Scientist: An arginine on a target loop stands out in this mostly helical, tyrosine-rich site. The target is a bacterial Sel1 repeat family protein, and its partner is an 88-residue minibinder.

Target: MKTFRHLSLTLFLTGAICIGQAWAGYDEGMNAYTSGDFDTAAREFKLLATAGDKESQYMLGLLHEEGQGVVKDDVEAAHWYARSAGQGYVDAYFALGQLFVHRQGERQDRMAAHHWFSLAKEHGHRLGDQEMQRNLNAMTPDMADMARNRYRTAARR

Starting binder: MSKNFDEIVKKIFEKAKKFAKKRNYDLDEDDYKILKNLAAKFKKNGFDGFSSRERLEIIKKNFNRFDKKIILQIFREFNKFFKKEEKK

Backbone model:
């Protein structure tokens, strides 16, 4: 009993300290971001994103997409957005959809965008349905039918 | 309102409009009016009178028809120009 209680208190205090550092670093990252100090913003958001903070994972993805404080890298942006989305950060689903729409406008990109906008809609993103429909309307009828069928099949069960 | 204030509001609007247009969104005259009213609110109450989170939430509430990237760009433009204003 004493051993478990002591271990539990130690784990709780360690967890609280990590959470407190993450919260303070997020405000520092946002202040740097709004000041245009993208090197500081990238450093703060990367620390927090690596620690699992979904809002910071989204922000780090944005910095990679725009090349702010880091080299512009759409693949790296997608990886951080995907990690954020995997934690239920709904704006990250939407950001992934947009990333694939603007990735040179390929038909494959529109299929990937449909997947992510569909998930954004499903998870309640306020613009998810609108952008999903806009993307479908930009496809040929055959591609749109394929996109609808692929989503319907994935949602089965 | 001063001539300088009106120029600052125009600069914020035009930068936000350009950014949004690249993402297939367009800021219109109503968005300009909203932005001008927010700028007046921030100037009257002092920009440092709001926390960074409070400022973002106010902007989000007023521009929630846009995605988060556009909201964040409006937020950055406000902070950039009003920080310069307060240093004077």
């Amino acid at each position: 009993m004493k051993t478990f209680r002591h271990l539990s208190l130690t784990l709780f205090l360690t967890g609280a300290i990590c959470i407190g550092q993450a919260w303070a670093g997020y405000d520092e990252g946002m202040n740097a971001y709004t000041s245009g100090d993208f090197d500081t913003a990238a450093r703060e958001f990367k620390l927090l994103a690596t620690a699992g903070d979904k809002e910071s994972q989204y922000m780090l993805g944005l910095l990679h997409e725009e090349g702010q404080g880091v080299v512009k890298d759409d693949v790296e942006a997608a990886h951080w957005y995907a990690r954020s989305a995997g934690q239920g950060y709904v704006d990250a689903y939407f950001a992934l959809g947009q990333l694939f729409v603007h990735r040179q406008g390929e038909r494959q990109d529109r299929m990937a965008a449909h997947h992510w906008f569909s998930l954004a809609k499903e998870h309640g993103h306020r613009l998810g349905d609108q952008e999903m429909q806009r993307n479908l309307n930009a496809m040929t009828p055959d591609m749109a039918d394929m996109a609808r069928n692929r989503y319907r099949t994935a949602a089965r069960r | 309102m001063s001539k300088n204030f009106d120029e600052i509001v125009k600069k914020i609007f035009e930068k936000a409009k350009k950014f949004a247009k690249k993402r297939n969104y367009d800021l219109d005259e109503d968005d300009y009016k909203i932005l001008k009213n927010l700028a007046a609110k921030f100037k009257k109450n002092g920009f440092d009178g709001f926390s960074s989170r409070e400022r973002l939430e106010i902007i989000k509430k007023n521009f929630n028809r846009f995605d988060k990237k556009i909201i964040l760009q409006i937020f950055r433009e406000f902070n950039k120009f009003f920080k310069k204003e307060e240093k004077k």

Colleague: That is Arg126, which hydrogen-bonds to the binder's backbone. All structures here, and all verdicts on binding, are computed rather than measured. Each variant is built on and compared with the template, the best design so far.

Scientist: How would binding shift if the binder took on lysine 22 to serine and tyrosine 25 to leucine?

Colleague: It would probably weaken sharply, with no reliable pose. Lys22 only grazes target His102, but Tyr25 hydrogen-bonds to target Glu131, which leucine cannot do.

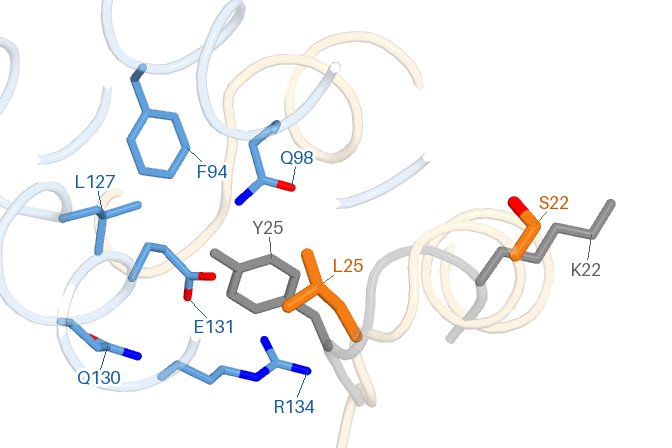
Tyrosine 25 to leucine and lysine 22 to serine near target Leu127 and Glu131, with old side chains gray, new ones orange and target residues blue. These views use one predicted model apiece and draw its polar contacts as dashes; the discussion ignores those that don't recur across predictions.

Scientist: Is it a worse binder after arginine 53 to tryptophan, asparagine 64 to phenylalanine, lysine 69 to glutamate and phenylalanine 75 to tryptophan?

Colleague: Yes, predicted binding is far worse, and the pose is uncertain. Arg53 and Lys69 form salt bridges with target Asp27 and Glu65. Both positive charges go, and Glu69 could repel Glu65, though no edit is isolated.

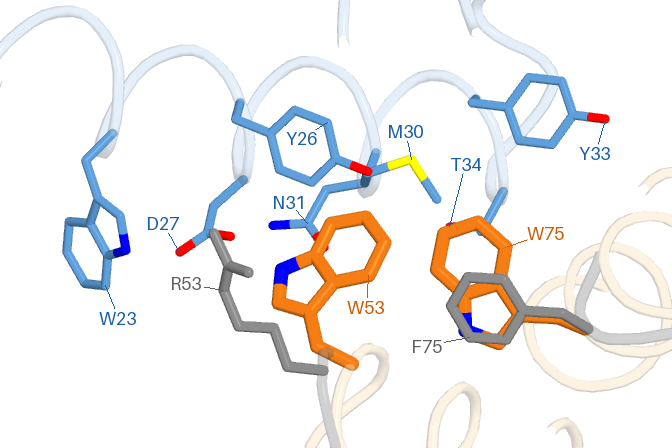
Arginine 53 and phenylalanine 75 to tryptophan, overlaid on the earlier pose near target Tyr26, Asp27 and Met30.

Scientist: Does phenylalanine 66 to isoleucine with lysine 68 to arginine gain or lose affinity?

Colleague: Neither; predicted affinity is about the same, so the template stays. Ile66 keeps the backbone bond to target Arg126. Arg68 trades target Tyr89 and Asp91 for Tyr81, Gln98 and Glu65, while binder Tyr25 loses its hydrogen bond. Gains and losses may cancel.

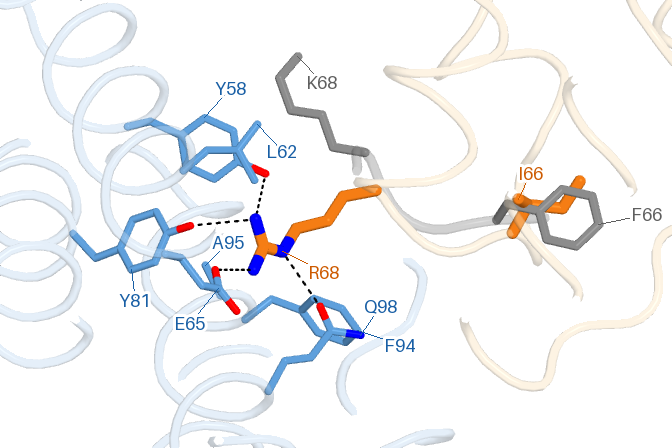
Lysine 68 to arginine and phenylalanine 66 to isoleucine near target Tyr58, Glu65, Tyr81 and Gln98.

Scientist: Tell me if phenylalanine 19 to tyrosine with lysine 68 to leucine compromises binding.

Colleague: It doesn't; modelled binding strengthens, making this the template. In the first helix, Tyr19's added hydroxyl reaches target Glu66. In the fourth, Leu68 gives up lysine's hydrogen bond to target Tyr89 but nestles against Tyr58, Tyr89 and Asp91. Those rings plausibly suit a hydrophobic neighbor, though either edit could be responsible.

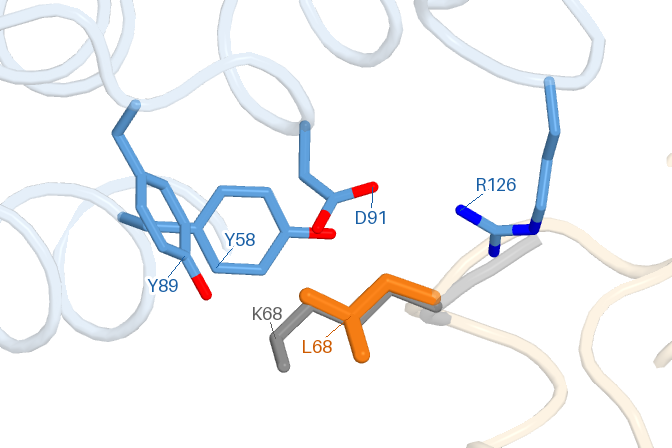
Lysine 68 to leucine near target Tyr58, Tyr89 and Asp91.

Scientist: What would aspartate 67 to valine and phenylalanine 75 to isoleucine do?

Colleague: Binding would likely weaken greatly, leaving no dependable pose. Asp67, in a loop, rests against target Phe94, and Phe75 against Met30 and Thr34. Both replacements branch near the backbone, which might fit poorly.

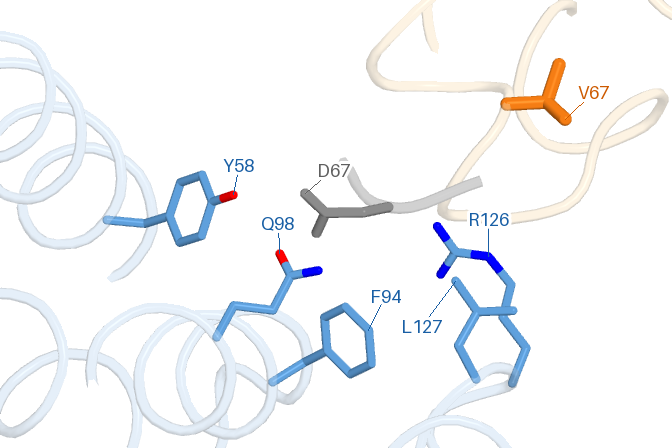
Aspartate 67 to valine, overlaid on the earlier pose near target Phe94 and Gln98.

Scientist: Is the binder worse after tyrosine 25 to methionine and aspartate 67 to glycine?

Colleague: Yes, it is predicted to bind worse. Met25 keeps neither tyrosine's bond to target Glu131 nor its contact with Leu127, and Gly67, lacking a side chain, merely brushes Phe94.

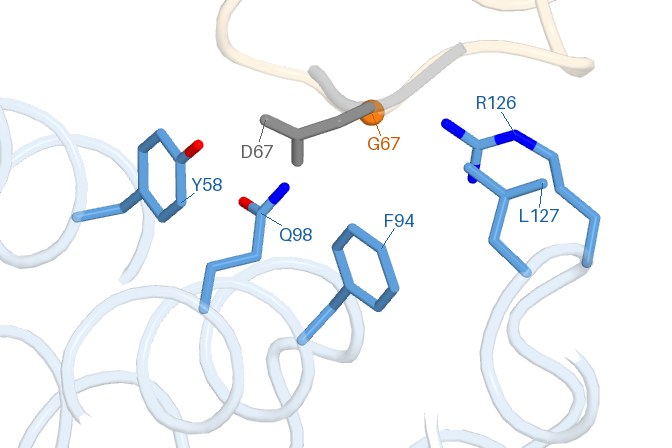
Aspartate 67 to glycine near target Phe94, Arg126 and Leu127.

Scientist: Does affinity rise or fall with leucine 56 to isoleucine, lysine 69 to isoleucine, asparagine 79 to leucine and lysine 80 to histidine?

Colleague: Predicted affinity falls steeply, and placement becomes doubtful. Leu56 and Lys80 are peripheral, but Lys69's salt bridge to target Glu65 and Asn79's hydrogen bond to Thr34 have no hydrophobic substitute.

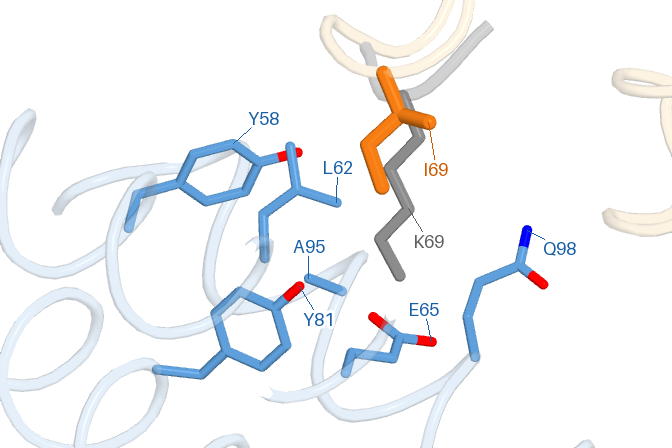
Lysine 69 to isoleucine near target Leu62, Glu65 and Ala95.

Scientist: Do arginine 65 to tyrosine and arginine 76 to phenylalanine compromise binding?

Colleague: Yes, in the model. Position 65 skims the target either way. Arg76, however, hydrogen-bonds to the backbone of target Tyr33 and lies against Tyr33, Thr34 and Phe38. Phe76 keeps only Thr34, the likelier cause.

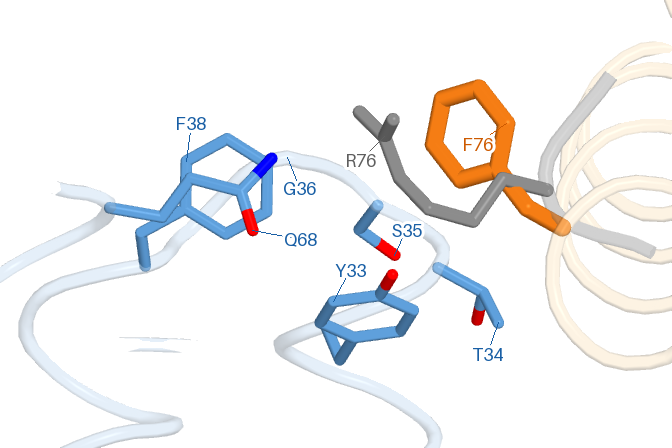
Arginine 76 to phenylalanine near target Tyr33, Thr34 and Phe38.

Scientist: How would binding shift with arginine 23 to leucine and arginine 76 to glutamine?

Colleague: It would likely weaken. Leu23 loses the salt bridges to target Glu65 and Glu66 and makes only glancing contacts. Gln76 keeps the bond to Tyr33's backbone but loses the aromatic packing, suggesting arginine's length matters too.

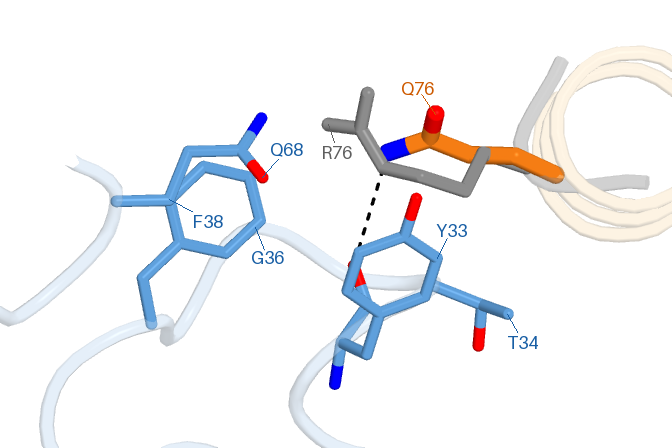
Arginine 76 to glutamine near target Tyr33, Thr34 and Phe38.

Scientist: Is it worse after tyrosine 19 to phenylalanine, arginine 53 to glutamate, leucine 68 to methionine and phenylalanine 75 to glycine?

Colleague: Yes, far worse by prediction, with no trustworthy pose. The hydroxyl that reaches target Glu66 disappears, Glu53 could repel target Asp27, and glycine may loosen the fourth helix. Met68's share is unknown.

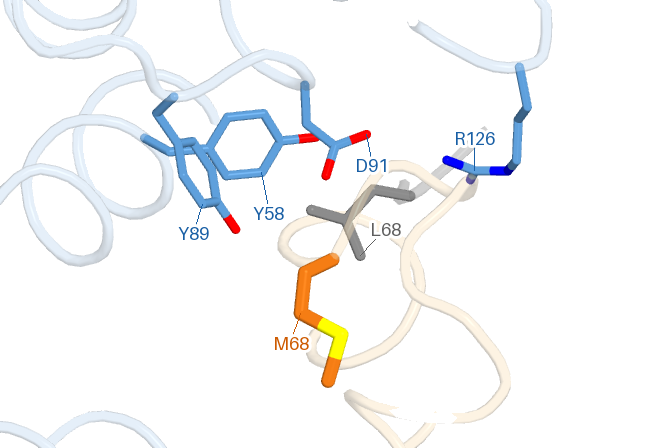
Leucine 68 to methionine, overlaid on the earlier pose near target Tyr58, Tyr89 and Asp91.

Scientist: Does isoleucine 71 to phenylalanine with arginine 76 to phenylalanine gain or lose affinity?

Colleague: It loses much of its predicted affinity and has no settled pose. Arg76's hydrogen bond goes again, and a ring at 71, where isoleucine just reaches target Arg126, might add crowding.

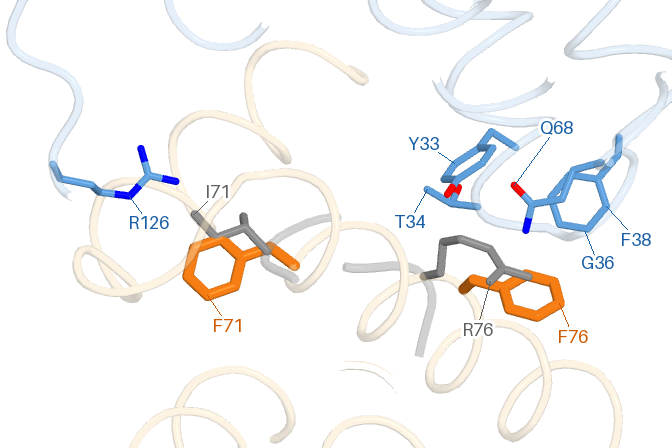
Arginine 76 and isoleucine 71 to phenylalanine near target Tyr33, Phe38 and Arg126.

Scientist: Tell me if tyrosine 25 to phenylalanine with phenylalanine 66 to glutamate compromises binding.

Colleague: Yes, severely in the prediction, and the pose is unresolved. Phe25 lacks the hydroxyl for target Glu131. Position 66 binds Arg126 through its backbone, so a charge there might instead unsettle the binder's loop.

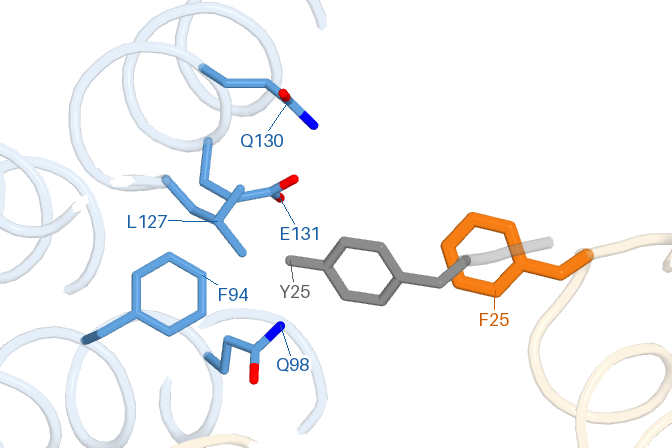
Tyrosine 25 to phenylalanine, overlaid on the earlier pose near target Leu127 and Glu131.

Scientist: What would follow from tyrosine 19 to lysine, arginine 23 to tyrosine, arginine 65 to valine and leucine 68 to glutamate?

Colleague: Binding would probably weaken greatly. Glu68 sits close to target Asp91, where like charges should repel. Tyr23 finds target His102, but positions 19 and 23 lose their bonds to Glu66, and binder Arg76 loses its hydrogen bond. Val65 remains marginal.

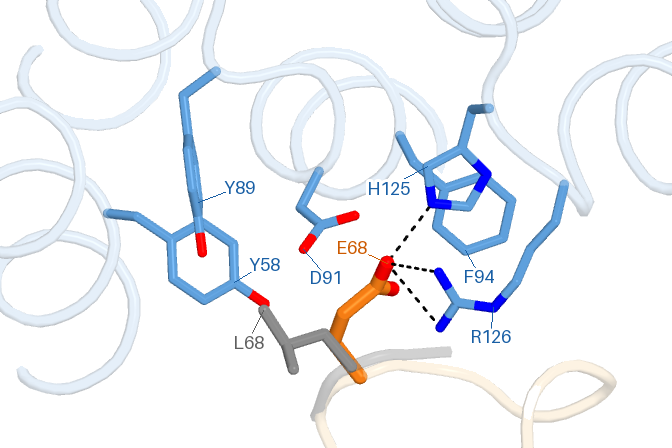
Leucine 68 to glutamate near target Tyr58 and Asp91.

Scientist: Is the binder worse after arginine 53 to isoleucine, phenylalanine 66 to isoleucine, aspartate 67 to asparagine and asparagine 79 to aspartate?

Colleague: Yes, much worse in the model, without a credible pose. Ile66 was tolerated earlier, so suspicion leans toward the others, which face target Tyr26, Phe94 and Thr34. The contacts cannot separate them.

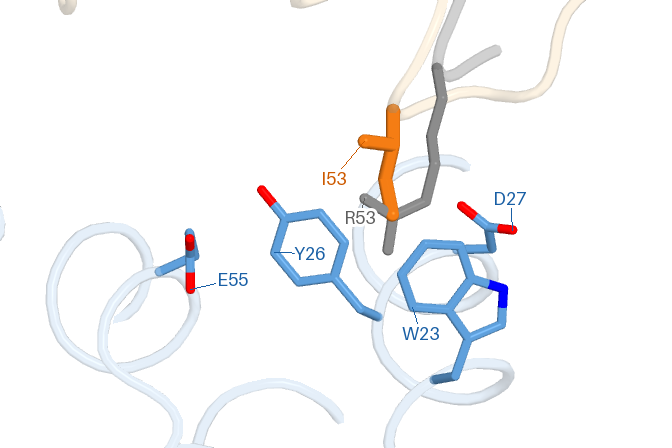
Arginine 53 to isoleucine near target Tyr26 and Asp27.

Scientist: Does arginine 53 to alanine with asparagine 64 to tryptophan gain or lose affinity?

Colleague: It loses predicted affinity. Ala53, in the third helix, is too short for target Tyr26. Trp64 leans on target Arg126 but drops the backbone hydrogen bond.

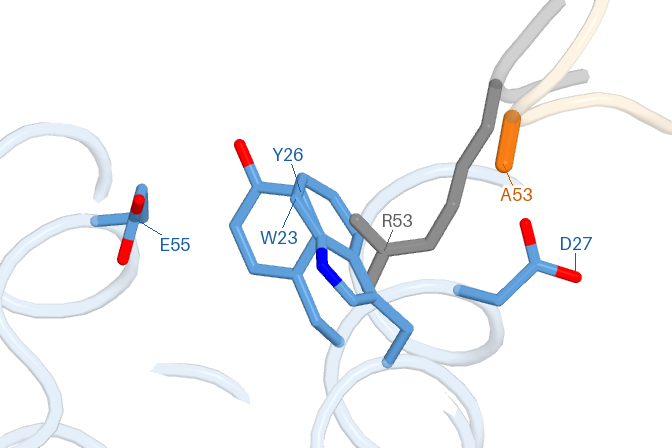
Arginine 53 to alanine near target Tyr26 and Asp27.

Scientist: Do asparagine 24 to lysine and arginine 53 to phenylalanine compromise binding?

Colleague: Yes, modelled binding weakens. Lys24 brings positive charge close to target Arg134, which asparagine only grazes, and Phe53 leaves target Tyr26 for Trp23. Either could hurt.

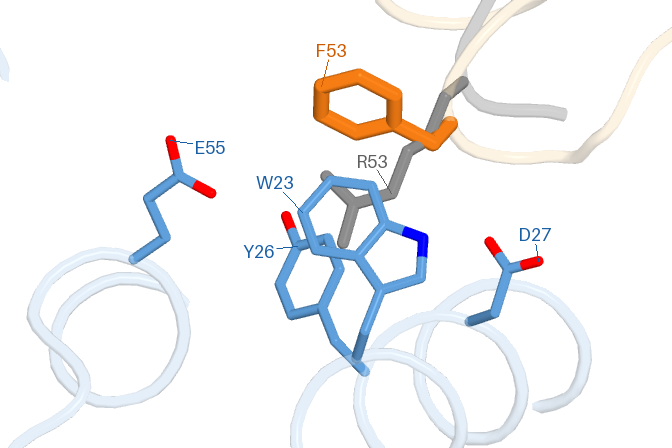
Arginine 53 to phenylalanine near target Trp23 and Tyr26.

Scientist: How would binding shift with serine 52 to alanine and phenylalanine 75 to serine?

Colleague: It would probably strengthen, and this becomes the template. Ala52 fits against target Met30 and Asn31, where serine hardly reaches. Ser75 gives up phenylalanine's packing, yet binder Leu72 now meets Met30 and Asn79 bonds to Ser35 and Thr34's backbone. Binder Leu68 loses Tyr89. Less bulk may let the helices settle closer.

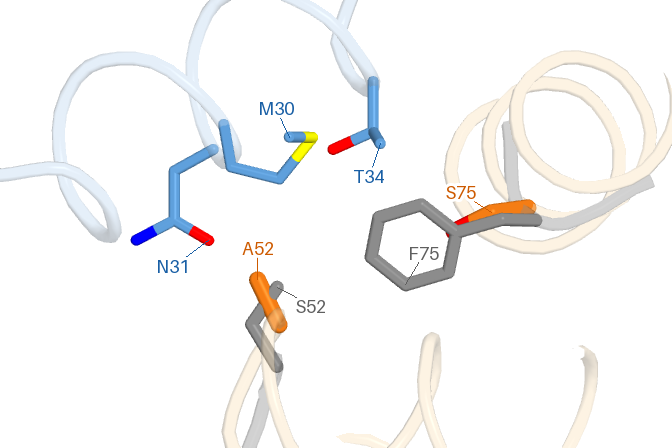
Serine 52 to alanine and phenylalanine 75 to serine near target Met30, Asn31 and Thr34.

Scientist: Is it worse after arginine 23 to phenylalanine, asparagine 64 to proline, aspartate 67 to serine and asparagine 79 to threonine?

Colleague: No, it is predicted to bind better and takes over as template. Phe23 exchanges a salt bridge for contact with target His102. Pro64 keeps the backbone bond to Arg126, perhaps stiffening the loop. Ser67 still meets Phe94, and Thr79 meets Thr34 without asparagine's hydrogen bonds. These contacts don't fully explain the gain.

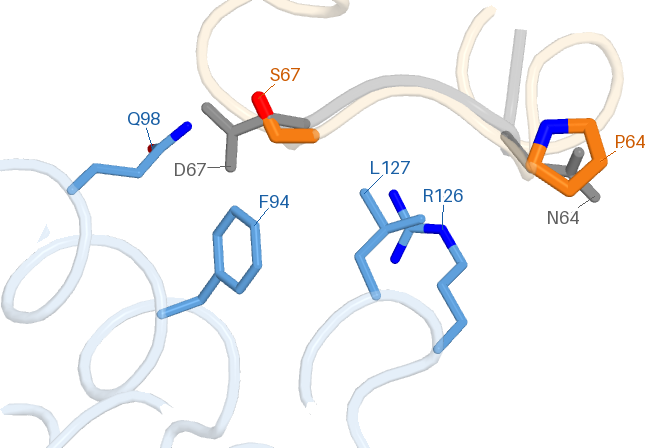
Aspartate 67 to serine and asparagine 64 to proline near target Phe94 and Arg126.

Scientist: Which design is best overall?

Colleague: That one, with a confidently modelled interface and far better predicted binding than the start: MSKNFDEIVKKIFEKAKKYAKKFNYDLDEDDYKILKNLAAKFKKNGFDGFSARERLEIIKKNFPRFSLKIILQISREFTKFFKKEEKK

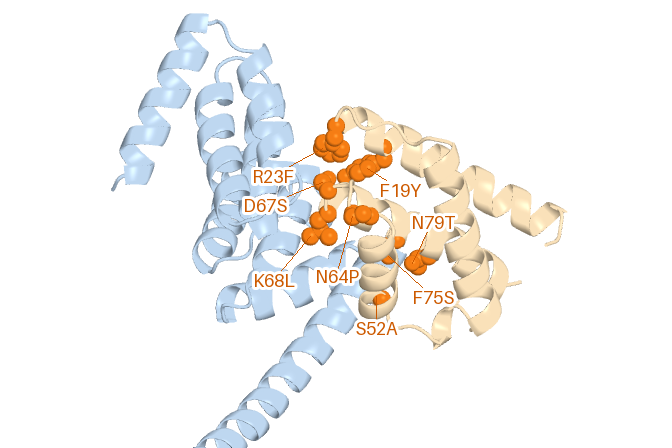
The final complex, target pale blue and binder pale orange, with side chains that differ from the start as orange spheres.

Scientist: What does this target want from a binder?

Colleague: The predictions favor long, positive side chains: Arg53 at target Tyr26 and Asp27, Lys69 at Leu62 and Glu65, and Arg76 at Tyr33 and Phe38. They favor Tyr25's hydroxyl for Glu131, leucine at 68 between the target's tyrosines, and a loop offering Arg126 its backbone at 64 and 66. Small residues at 52, 67 and 75 and a ring at 23 appear to suit, although glycine at 67 or 75 occurs only in losing variants. They disfavor acids at 53, 68 and 69, and lysine at 24 beside target Arg134. Since the edits come in groups, each preference remains an inference.